An arginine near the start of a helix stands out on our target, a DUF1127 domain-containing protein: the starting antibody Fv holds it by both backbone and charged side chain. However plausible they look, all structures and binding effects here are computed, not measured.

Target: MAFTTGTSTAPSLLERLVAFKNDLAERHAKNRVYRETLDELQALSGRELADLGMSRGNLKSVAYEAAYGK

Starting Fv: VH: EVQLVESGGGLVQPGGSLRLSCAASGFTFDDYHMNWVRQAPGKGLEWVSYISKKGRRIYYADSVKGRFTISRDNAKNSLYLQMNSLRAEDTAVYYCARLDIWGVSPDSGNPDYYWGQGTLVTVSS VL: DIVMTQSPLSLPVTPGEPASISCRSSQSIVDSNGNNYLDWYLQKPGQSPQLLIYLASNRASGVPDRFSGSGSGTDFTLKISRVEAEDVGVYYCMQSWDLITFGQGTRLEIK

Folding the sequences together gives this model.
Amino acid sequence: MAFTTGTSTAPSLLERLVAFKNDLAERHAKNRVYRETLDELQALSGRELADLGMSRGNLKSVAYEAAYGK
Amino acid sequence: EVQLVESGGGLVQPGGSLRLSCAASGFTFDDYHMNWVRQAPGKGLEWVSYISKKGRRIYYADSVKGRFTISRDNAKNSLYLQMNSLRAEDTAVYYCARLDIWGVSPDSGNPDYYWGQGTLVTVSS
Amino acid sequence: DIVMTQSPLSLPVTPGEPASISCRSSQSIVDSNGNNYLDWYLQKPGQSPQLLIYLASNRASGVPDRFSGSGSGTDFTLKISRVEAEDVGVYYCMQSWDLITFGQGTRLEIK
């Protein structure tokens, strides 16, 4: 056996797997927000984007910040 | 190769209706905004309508608002134009067009434009 | 409601000579990054329109370098340095800043 017997305060294997699954789900949700935001911005006209203080060349950056934060 | 094929044109009386279809192939249809553009015989181009790639944003030219309805079925790679209350001045060749109408922005990549061959709508008594 | 005005509407040209077409918009069509939402199309006889120039000055793929576009804001120009017989057709400018509108068209003919 690789381990000595004893109680550890480190997360169990199950707890680490659950944390990984939750982190993956959160990243998927943020990527969905990114894609949906970008789709909506790309549908707007140049005039509409200007009214929002944006240009078409900045839309990916804007969508990324909306999904993932600053 | 990209192809856009319009159908549904024909002769119709004033006040009548027609439904135009456009079958798209050779590209991922739901990645692109789509347009209808028309050209009356011997006249210039006139934009008719726009629909965004997911179908949530729709615009019409003032000359057709309230009479025409653009739609798309992304599962069938098809664009539609329902034309009601037709008038003589609606007589034109109708083009289905994939326009990169906002030019080559960094978000849209290099410009790709494609027009179908058009379908003739004749509104006449 | 952006109106696009082309001039001239008819342009007879001797082969090998330059040609110039003007397009003016009723409102500015440039964004804060300097992008001008102005495209040029050529419709050859019996054909669907084809893109020549996008964003005022960029040649579309396969367009000969005798075609060039310039201008900003409201005033735009398409130039053909040496007109060839295959250049015959109707030229349209198109704005896509607010909805879409086309100019009236310029018919280029060989005289």
């Amino acid at each position: 056996m690789a381990f000595t017997t004893g109680t550890s305060t480190a997360p169990s294997l199950l707890e680490r797997l659950v944390a990984f699954k939750n982190d993956l789900a959160e990243r998927h949700a943020k990527n969905r927000v990114y894609r949906e935001t970008l789709d909506e911005l790309q549908a707007l006209s140049g005039r509409e984007l200007a009214d929002l203080g944006m240009s078409r060349g900045n839309l990916k950056s804007v969508a990324y910040e909306a999904a993932y934060g600053k | 190769e990209v192809q856009l094929v319009e159908s549904g044109g024909g002769l119709v009386q004033p006040g009548g209706s027609l439904r135009l279809s456009c079958a798209a192939s050779g590209f991922t249809f739901d990645d692109y905004h789509m347009n209808w553009v028309r050209q009356a015989p011997g006249k210039g181009l006139e934009w008719v309508s726009y629909i965004s790639k997911k179908g949530r944003r729709i615009y019409y030219a003032d000359s057709v608002k309230g009479r025409f309805t653009i739609s798309r079925d992304n599962a069938k790679n098809s664009l539609y134009l329902q034309m009601n209350s037709l008038r003589a001045e609606d007589t034109a060749v109708y083009y289905c067009a994939r326009l990169d109408i906002w030019g080559v922005s960094p978000d849209s990549g290099n410009p790709d434009y494609y027009w179908g061959q058009g379908t003739l709508v004749t509104v006449s008594s | 409601d952006i109106v696009m005005t082309q001039s001239p509407l008819s342009l007879p040209v001797t082969p090998g000579e330059p040609a110039s077409i003007s397009c003016r918009s009723s409102q500015s069509i440039v964004d804060s990054n300097g992008n001008n939402y102005l495209d040029w199309y050529l419709q050859k006889p019996g054909q669907s329109p084809q893109l020549l120039i996008y964003l005022a000055s960029n040649r579309a793929s396969g367009v000969p370098d005798r075609f060039s576009g310039s201008g900003s804001g409201t005033d735009f120009t398409l130039k053909i340095s040496r007109v060839e017989a295959e250049d015959v057709g109707v030229y349209y400018c198109m704005q896509s800043w607010d909805l879409i509108t086309f100019g009236q068209g310029t018919r280029l003919e060989i005289k």

That arginine is Arg47. Target residues have no prefix, while H: and L: mark the binder's heavy and light chains, each numbered sequentially. Every trial modifies the parent, the best design so far.

## Trial 1: H:57, L:33

H:Arg57 rests against Ala43 and Leu44 and pairs with Glu48, while L:Asn33 hydrogen-bonds to Ser55. Are H:p.Arg57Gln and L:p.Asn33Asp tolerated without loss of affinity?

Yes, predicted affinity is about unchanged, and the parent stays. The neutral glutamine keeps only Ala43, and the aspartate still bonds to Ser55.

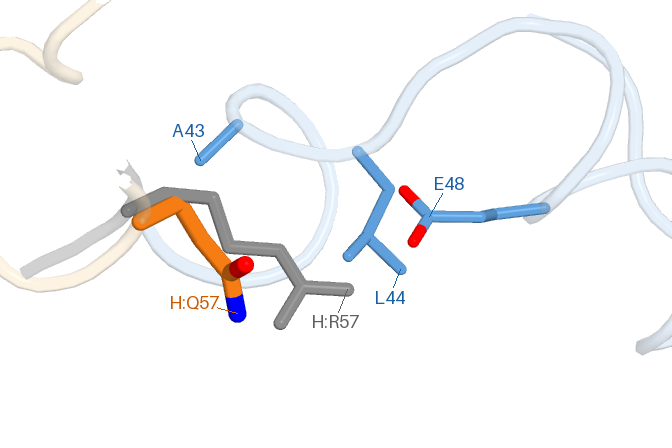
H:p.Arg57Gln, old side chain gray and new orange, with target Ala43, Leu44 and Glu48 in blue. Dashes in these pictures mark polar contacts in a single prediction; the description keeps to bonds found in a majority of the models.

## Trial 2: H:107, L:97

H:Asp107 has no lasting partner; L:Trp97 covers Gly46, Arg47 and Ala50, bonding backbone to backbone with Gly46 and Arg47. Do H:p.Asp107Met and L:p.Trp97Gln weaken or strengthen binding?

Neither; modelled binding is steady, so we keep the parent. Methionine finds no partner, and glutamine retains only the Gly46 bond. Contacts elsewhere come and go, perhaps compensating.

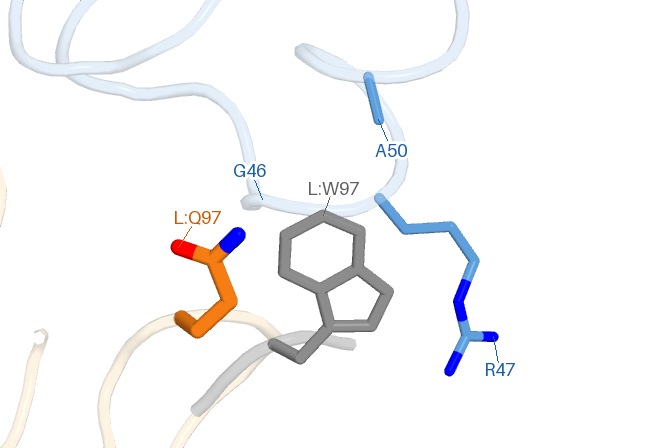
L:p.Trp97Gln beside Gly46, Arg47 and Ala50.

## Trial 3: H:107, L:98

L:Asp98 forms a salt bridge with Arg47, while H:Asp107 remains unengaged. May I ask whether H:p.Asp107Tyr with L:p.Asp98Glu is bad news for binding?

Neither good nor bad, by prediction, and the parent stands. The variant's placement is too uncertain to show whether the longer acid reaches Arg47.

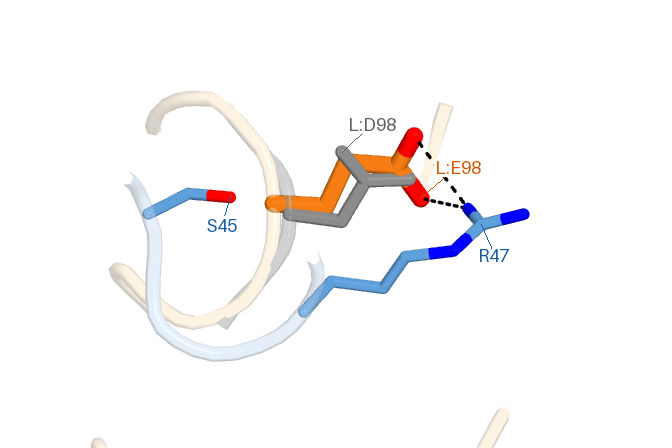
L:p.Asp98Glu beside Ser45 and Arg47.

## Trial 4: H:57, L:37

H:Arg57 spans Ala43, Leu44 and Glu48; L:Tyr37 only grazes Arg56. Will a variant with H:p.Arg57Phe and L:p.Tyr37Thr bind worse?

Yes, it is predicted to. No reliable pose emerges, so contacts cannot tell us which replacement is responsible.

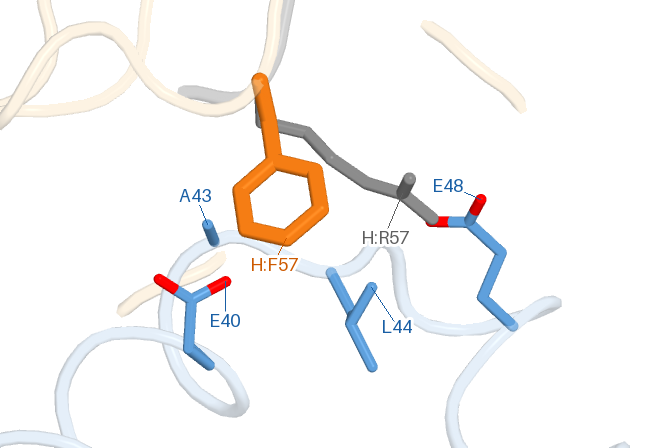
H:p.Arg57Phe laid onto the parent's pose, near Glu40, Ala43, Leu44 and Glu48.

## Trial 5: L:33, L:37

L:Asn33 bonds to Ser55, and L:Tyr37 skims Arg56. Are L:p.Asn33Asp and L:p.Tyr37Glu tolerated without losing affinity?

Yes, and computed affinity even improves, making this the parent. L:Asp33 keeps Ser55 and adds a hydrogen bond to the Gly57 backbone, while L:Glu37 forms a salt bridge with Arg56. Acids plausibly suit this stretch of hydrogen-bond donors and positive charge, though neither is tested alone.

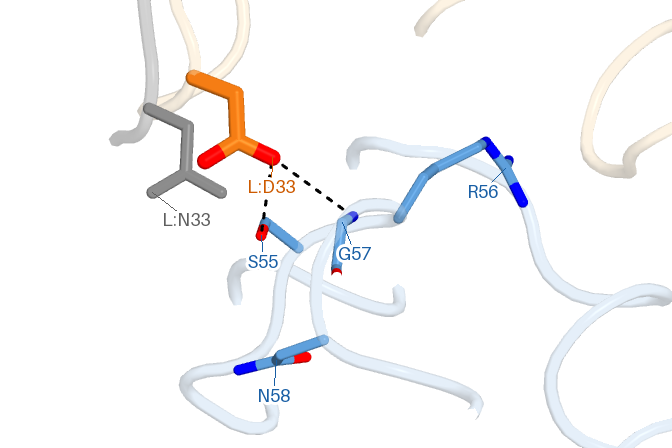
L:p.Asn33Asp beside Ser55, Arg56, Gly57 and Asn58.

## Trial 6: H:50, H:57

H:Tyr50 hydrogen-bonds to the Ala43 backbone, and H:Arg57 meets Ala43, Leu44 and Glu48. Do H:p.Tyr50Phe and H:p.Arg57Gly weaken or strengthen binding?

They weaken it in the model. Both new residues merely brush Ala43, and the bridge from L:Glu37 to Arg56 also goes. Removing the hydroxyl and the long cation together probably loosens the hold on this helix end.

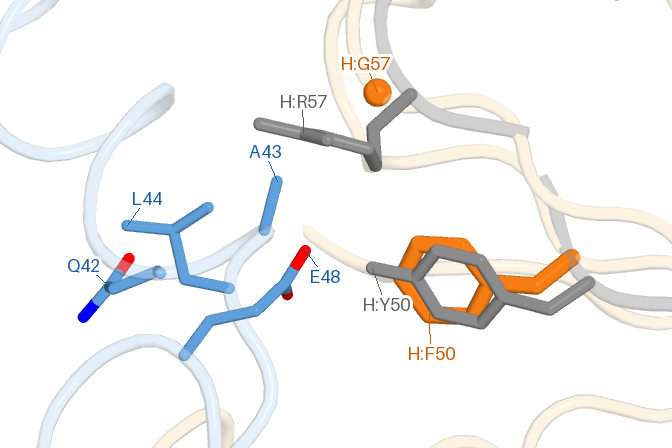
H:p.Arg57Gly and H:p.Tyr50Phe beside Gln42, Ala43, Leu44 and Glu48.

## Trial 7: H:50, L:33

H:Tyr50 holds the Ala43 backbone, and L:Asp33 holds Ser55 and Gly57. Would you say H:p.Tyr50Lys with L:p.Asp33Gly is bad news?

Yes, for predicted binding it is. Lysine makes no stable contact, glycine hardly reaches Ser55, and H:Trp102 slips off Leu44 and Ser45. The lost hydrogen bonds likely matter, even though H:Tyr59 picks up the Ala43 backbone.

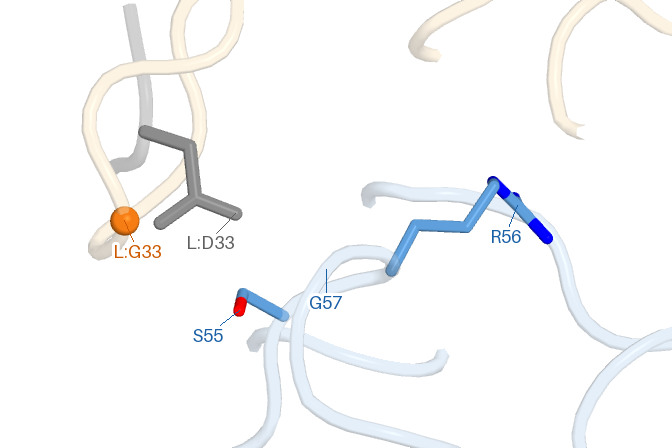
L:p.Asp33Gly beside Ser55, Arg56 and Gly57.

## Trial 8: H:54, H:104, H:112, L:37

H:Lys54 grazes Asp39, H:Val104 grazes Gln42, H:Asp112 is unengaged, and L:Glu37 pairs with Arg56. Will the variant with H:p.Lys54Arg, H:p.Val104Ile, H:p.Asp112Glu and L:p.Glu37Tyr bind worse?

No, about equally by computation, so the parent remains. H:Arg54 bridges to Glu36 and Asp39, while H:Ile104 and H:Glu112 add no contacts. L:Tyr37 trades the Arg56 salt bridge for packing, and L:Asp33 loses Gly57. Gains and losses may cancel.

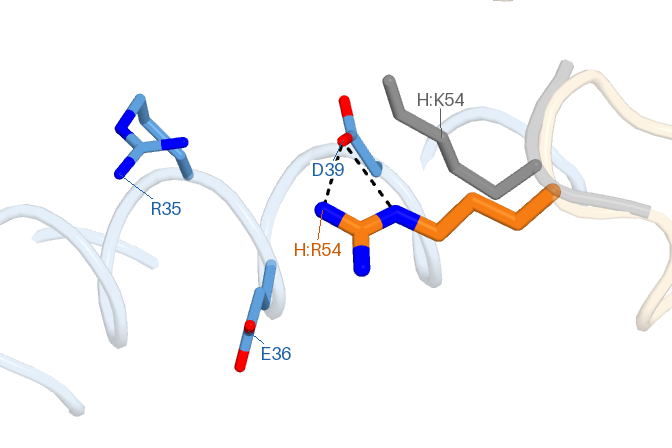
H:p.Lys54Arg beside Arg35, Glu36 and Asp39.

## Trial 9: L:37, L:98

L:Glu37 and L:Asp98 pair with Arg56 and Arg47, respectively. Are L:p.Glu37Phe and L:p.Asp98Glu tolerated at no cost in affinity?

No, predicted affinity falls. Phenylalanine cannot form a salt bridge and glutamate extends the charge outward, but without a dependable pose the cause stays open.

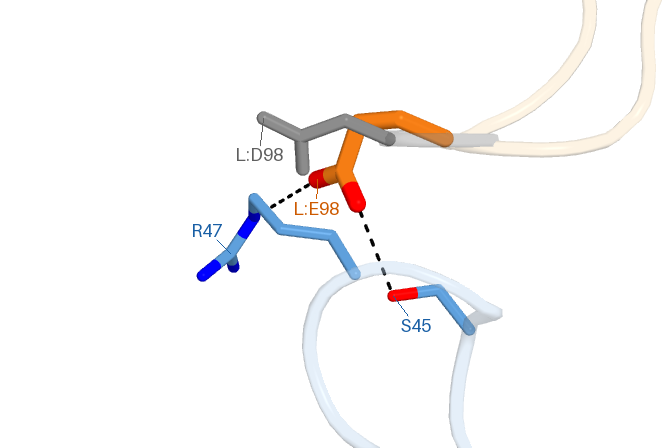
L:p.Asp98Glu near Ser45 and Arg47.

## Trial 10: H:102, L:33

H:Trp102 lies against Ala43, Leu44, Ser45 and Arg56, its backbone bonding to Arg56; L:Asp33 bonds to Ser55 and Gly57. Do H:p.Trp102Ser and L:p.Asp33Pro weaken or strengthen binding?

They weaken modelled binding greatly, leaving no trustworthy pose. Presumably serine cannot fill the indole's space and proline cannot make the aspartate's bonds; either could dominate.

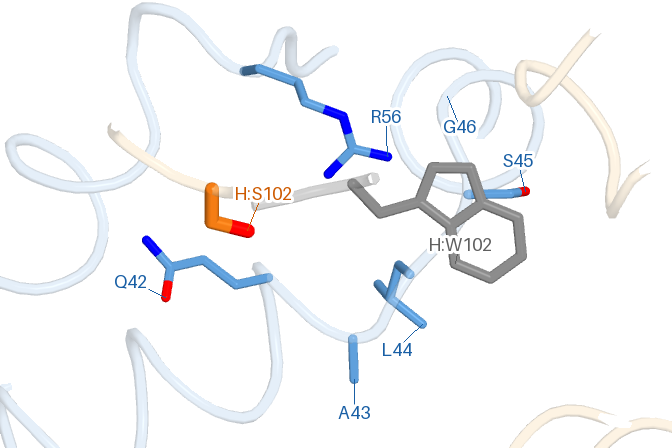
H:p.Trp102Ser laid onto the parent's pose, near Ala43, Leu44, Ser45 and Arg56.

## Trial 11: H:57, H:103

H:Arg57 meets Ala43, Leu44 and Glu48, while H:Gly103 scarcely reaches Gln42 and Arg56. If I may ask, is H:p.Arg57Lys with H:p.Gly103Leu bad news?

No, it is good news for predicted binding, and both enter the parent. Lysine preserves the arginine's packing and salt bridge, and leucine settles against Gln42. The added surface may help, though the replacements are not separated.

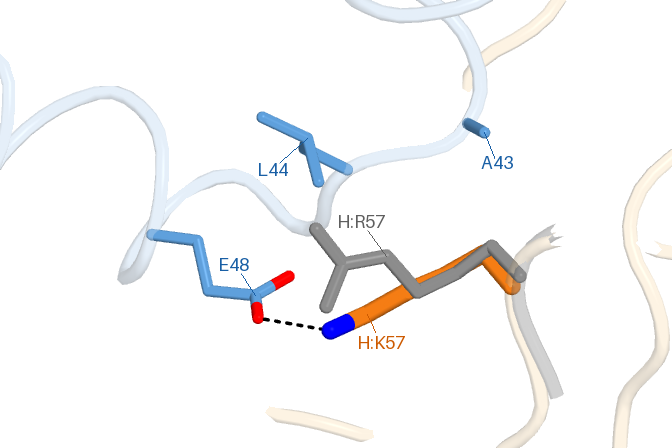
H:p.Arg57Lys beside Ala43, Leu44 and Glu48.

## Trial 12: H:50, H:103, H:107, L:96

H:Tyr50 bonds to Ala43, H:Leu103 meets Gln42, H:Asp107 now pairs with Lys60, and L:Ser96 skims Gly46. Will the variant with H:p.Tyr50Phe, H:p.Leu103Tyr, H:p.Asp107Asn and L:p.Ser96Lys bind worse?

Yes, it is expected to. The Ala43 bond, Gln42 packing and Lys60 bridge disappear, and L:Lys96 still only skims Gly46. The missing H:Tyr50 hydroxyl is again one suspect among several.

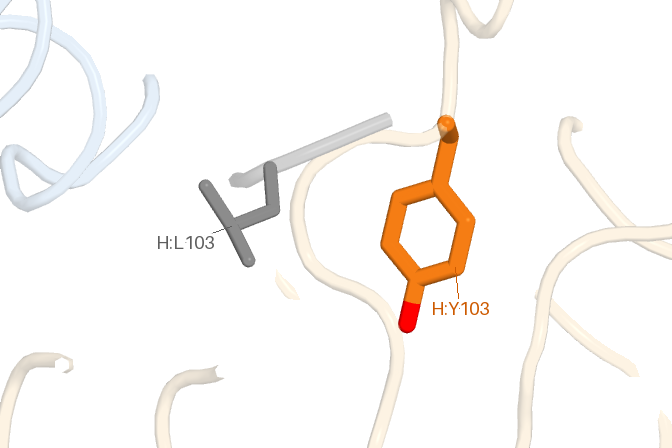
H:p.Leu103Tyr, with the parent laid onto the new pose and no target residue near enough to draw.

## Trial 13: H:50, H:107

H:Tyr50 holds the Ala43 backbone, and H:Asp107 holds Lys60. Are H:p.Tyr50Arg and H:p.Asp107Gln tolerated without loss of affinity?

No, computed affinity drops sharply, and the pose is uncertain. A flexible cation may fit poorly where the ring positions a hydroxyl, and glutamine offers Lys60 no charge.

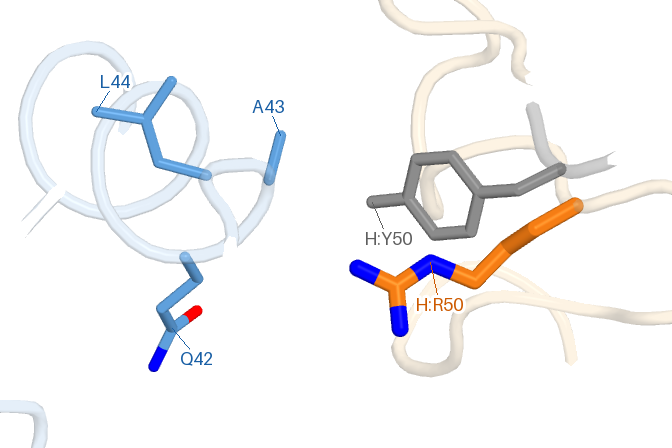
H:p.Tyr50Arg beside Gln42, Ala43 and Leu44.

## Trial 14: L:97, L:98

L:Trp97 covers Gly46, Arg47 and Ala50, and L:Asp98 pairs with Arg47. Do L:p.Trp97Tyr and L:p.Asp98Tyr weaken or strengthen binding?

Predicted binding weakens severely, with no reliable placement. Since trial 2 tolerates losing the tryptophan, exchanging the acid for a bulky ring is the likelier cause.

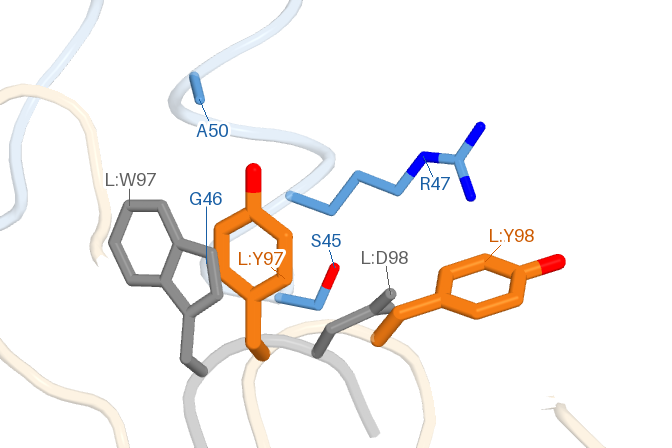
L:p.Trp97Tyr and L:p.Asp98Tyr beside Ser45, Gly46, Arg47 and Ala50.

## Trial 15: H:106, H:107, L:29, L:35

H:Asp107 bridges to Lys60; H:Pro106, L:Ile29 and L:Asn35 have no lasting target contact. Might I ask whether H:p.Pro106Val, H:p.Asp107Tyr, L:p.Ile29Val and L:p.Asn35Tyr are bad news?

No, they are good news for modelled binding, and all carry forward. Among them, only H:Tyr107 engages the target, lying against Arg56, but H:Val104 now reaches Gln42 and Lys60. Removing proline may let the loop resettle; the same tyrosine, in other company, brings no gain in trial 3.

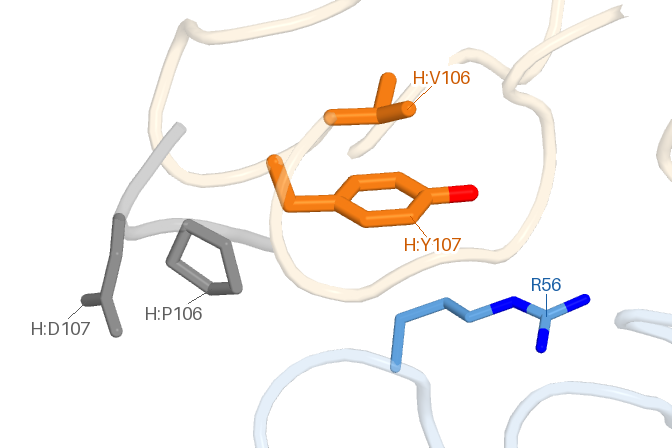
H:p.Asp107Tyr and H:p.Pro106Val near Arg56, with the parent laid onto the new pose.

## Trial 16: H:105, L:37

H:Ser105 is unengaged, and L:Glu37 pairs with Arg56. Is the variant with H:p.Ser105Val and L:p.Glu37Tyr going to bind worse?

No, better by prediction, and it becomes the parent. Both new side chains press against Arg56, and H:Val106 gains Arg56 and Leu38, although H:Leu103 and H:Val104 loosen from Gln42. Arginine offers a flat face and an aliphatic stem, so enclosing it may repay the lost salt bridge.

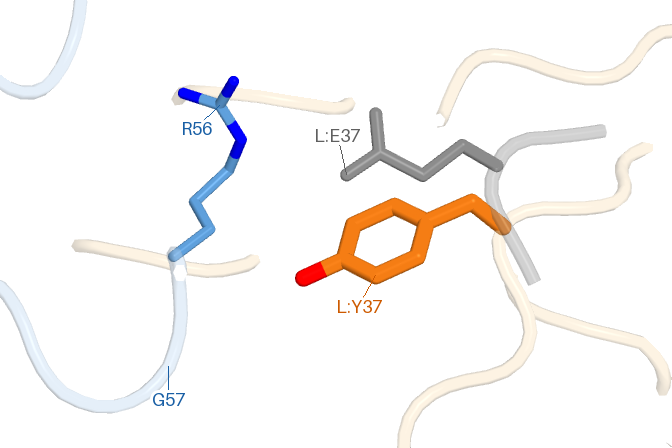
L:p.Glu37Tyr beside Arg56 and Gly57.

## Trial 17: H:56, H:103

The binder's H:Arg56 pairs with Glu40, and H:Leu103 now just brushes Gln42. Are H:p.Arg56Leu and H:p.Leu103Val tolerated without losing affinity?

No, predicted affinity declines. Neither new residue holds the target, and H:Trp102 leaves Leu44 and Ser45. Losing the Glu40 bridge plausibly contributes, despite a new one from H:Lys54 to Asp39.

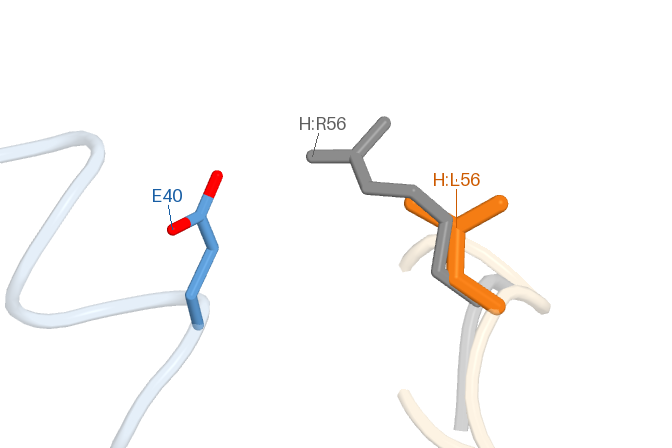
H:p.Arg56Leu beside Glu40.

## What does this target want?

The best design comes from trial 16: VH: EVQLVESGGGLVQPGGSLRLSCAASGFTFDDYHMNWVRQAPGKGLEWVSYISKKGRKIYYADSVKGRFTISRDNAKNSLYLQMNSLRAEDTAVYYCARLDIWLVVVYSGNPDYYWGQGTLVTVSS VL: DIVMTQSPLSLPVTPGEPASISCRSSQSVVDSDGYNYLDWYLQKPGQSPQLLIYLASNRASGVPDRFSGSGSGTDFTLKISRVEAEDVGVYYCMQSWDLITFGQGTRLEIK

It carries H:p.Arg57Lys, H:p.Gly103Leu, H:p.Ser105Val, H:p.Pro106Val, H:p.Asp107Tyr, L:p.Ile29Val, L:p.Asn33Asp and L:p.Asn35Tyr. It is predicted to bind far better than the start, with moderate confidence in the interface.

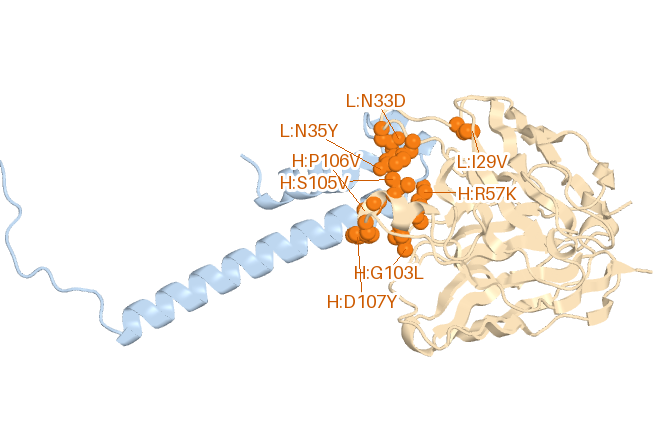
The final complex, target pale blue and binder pale orange, with side chains changed from the start as orange spheres.

The predictions favor complementary charges: H:Lys53, H:Arg56 and H:Lys57 facing Asp39, Glu40 and Glu48, and an acid at L:98 facing Arg47, beside the backbone bond from L:Trp97 to Gly46. They also favor side chains that hydrogen-bond to the target's backbone, H:Tyr50 at Ala43, H:Tyr59 at Ser45 and L:Asp33 at Arg56 and Gly57.

Around the target's Arg56 side chain, they favor aromatic and branched packing from H:Trp102, H:Val105, H:Val106 and L:Tyr37, with H:Tyr107 now covering Leu38, Gln42 and Lys60. They argue against replacing H:Tyr50, shrinking H:Trp102, putting glycine or proline at L:33, or removing the charge at H:56 or L:98, although each warning rests on replacements made in combination.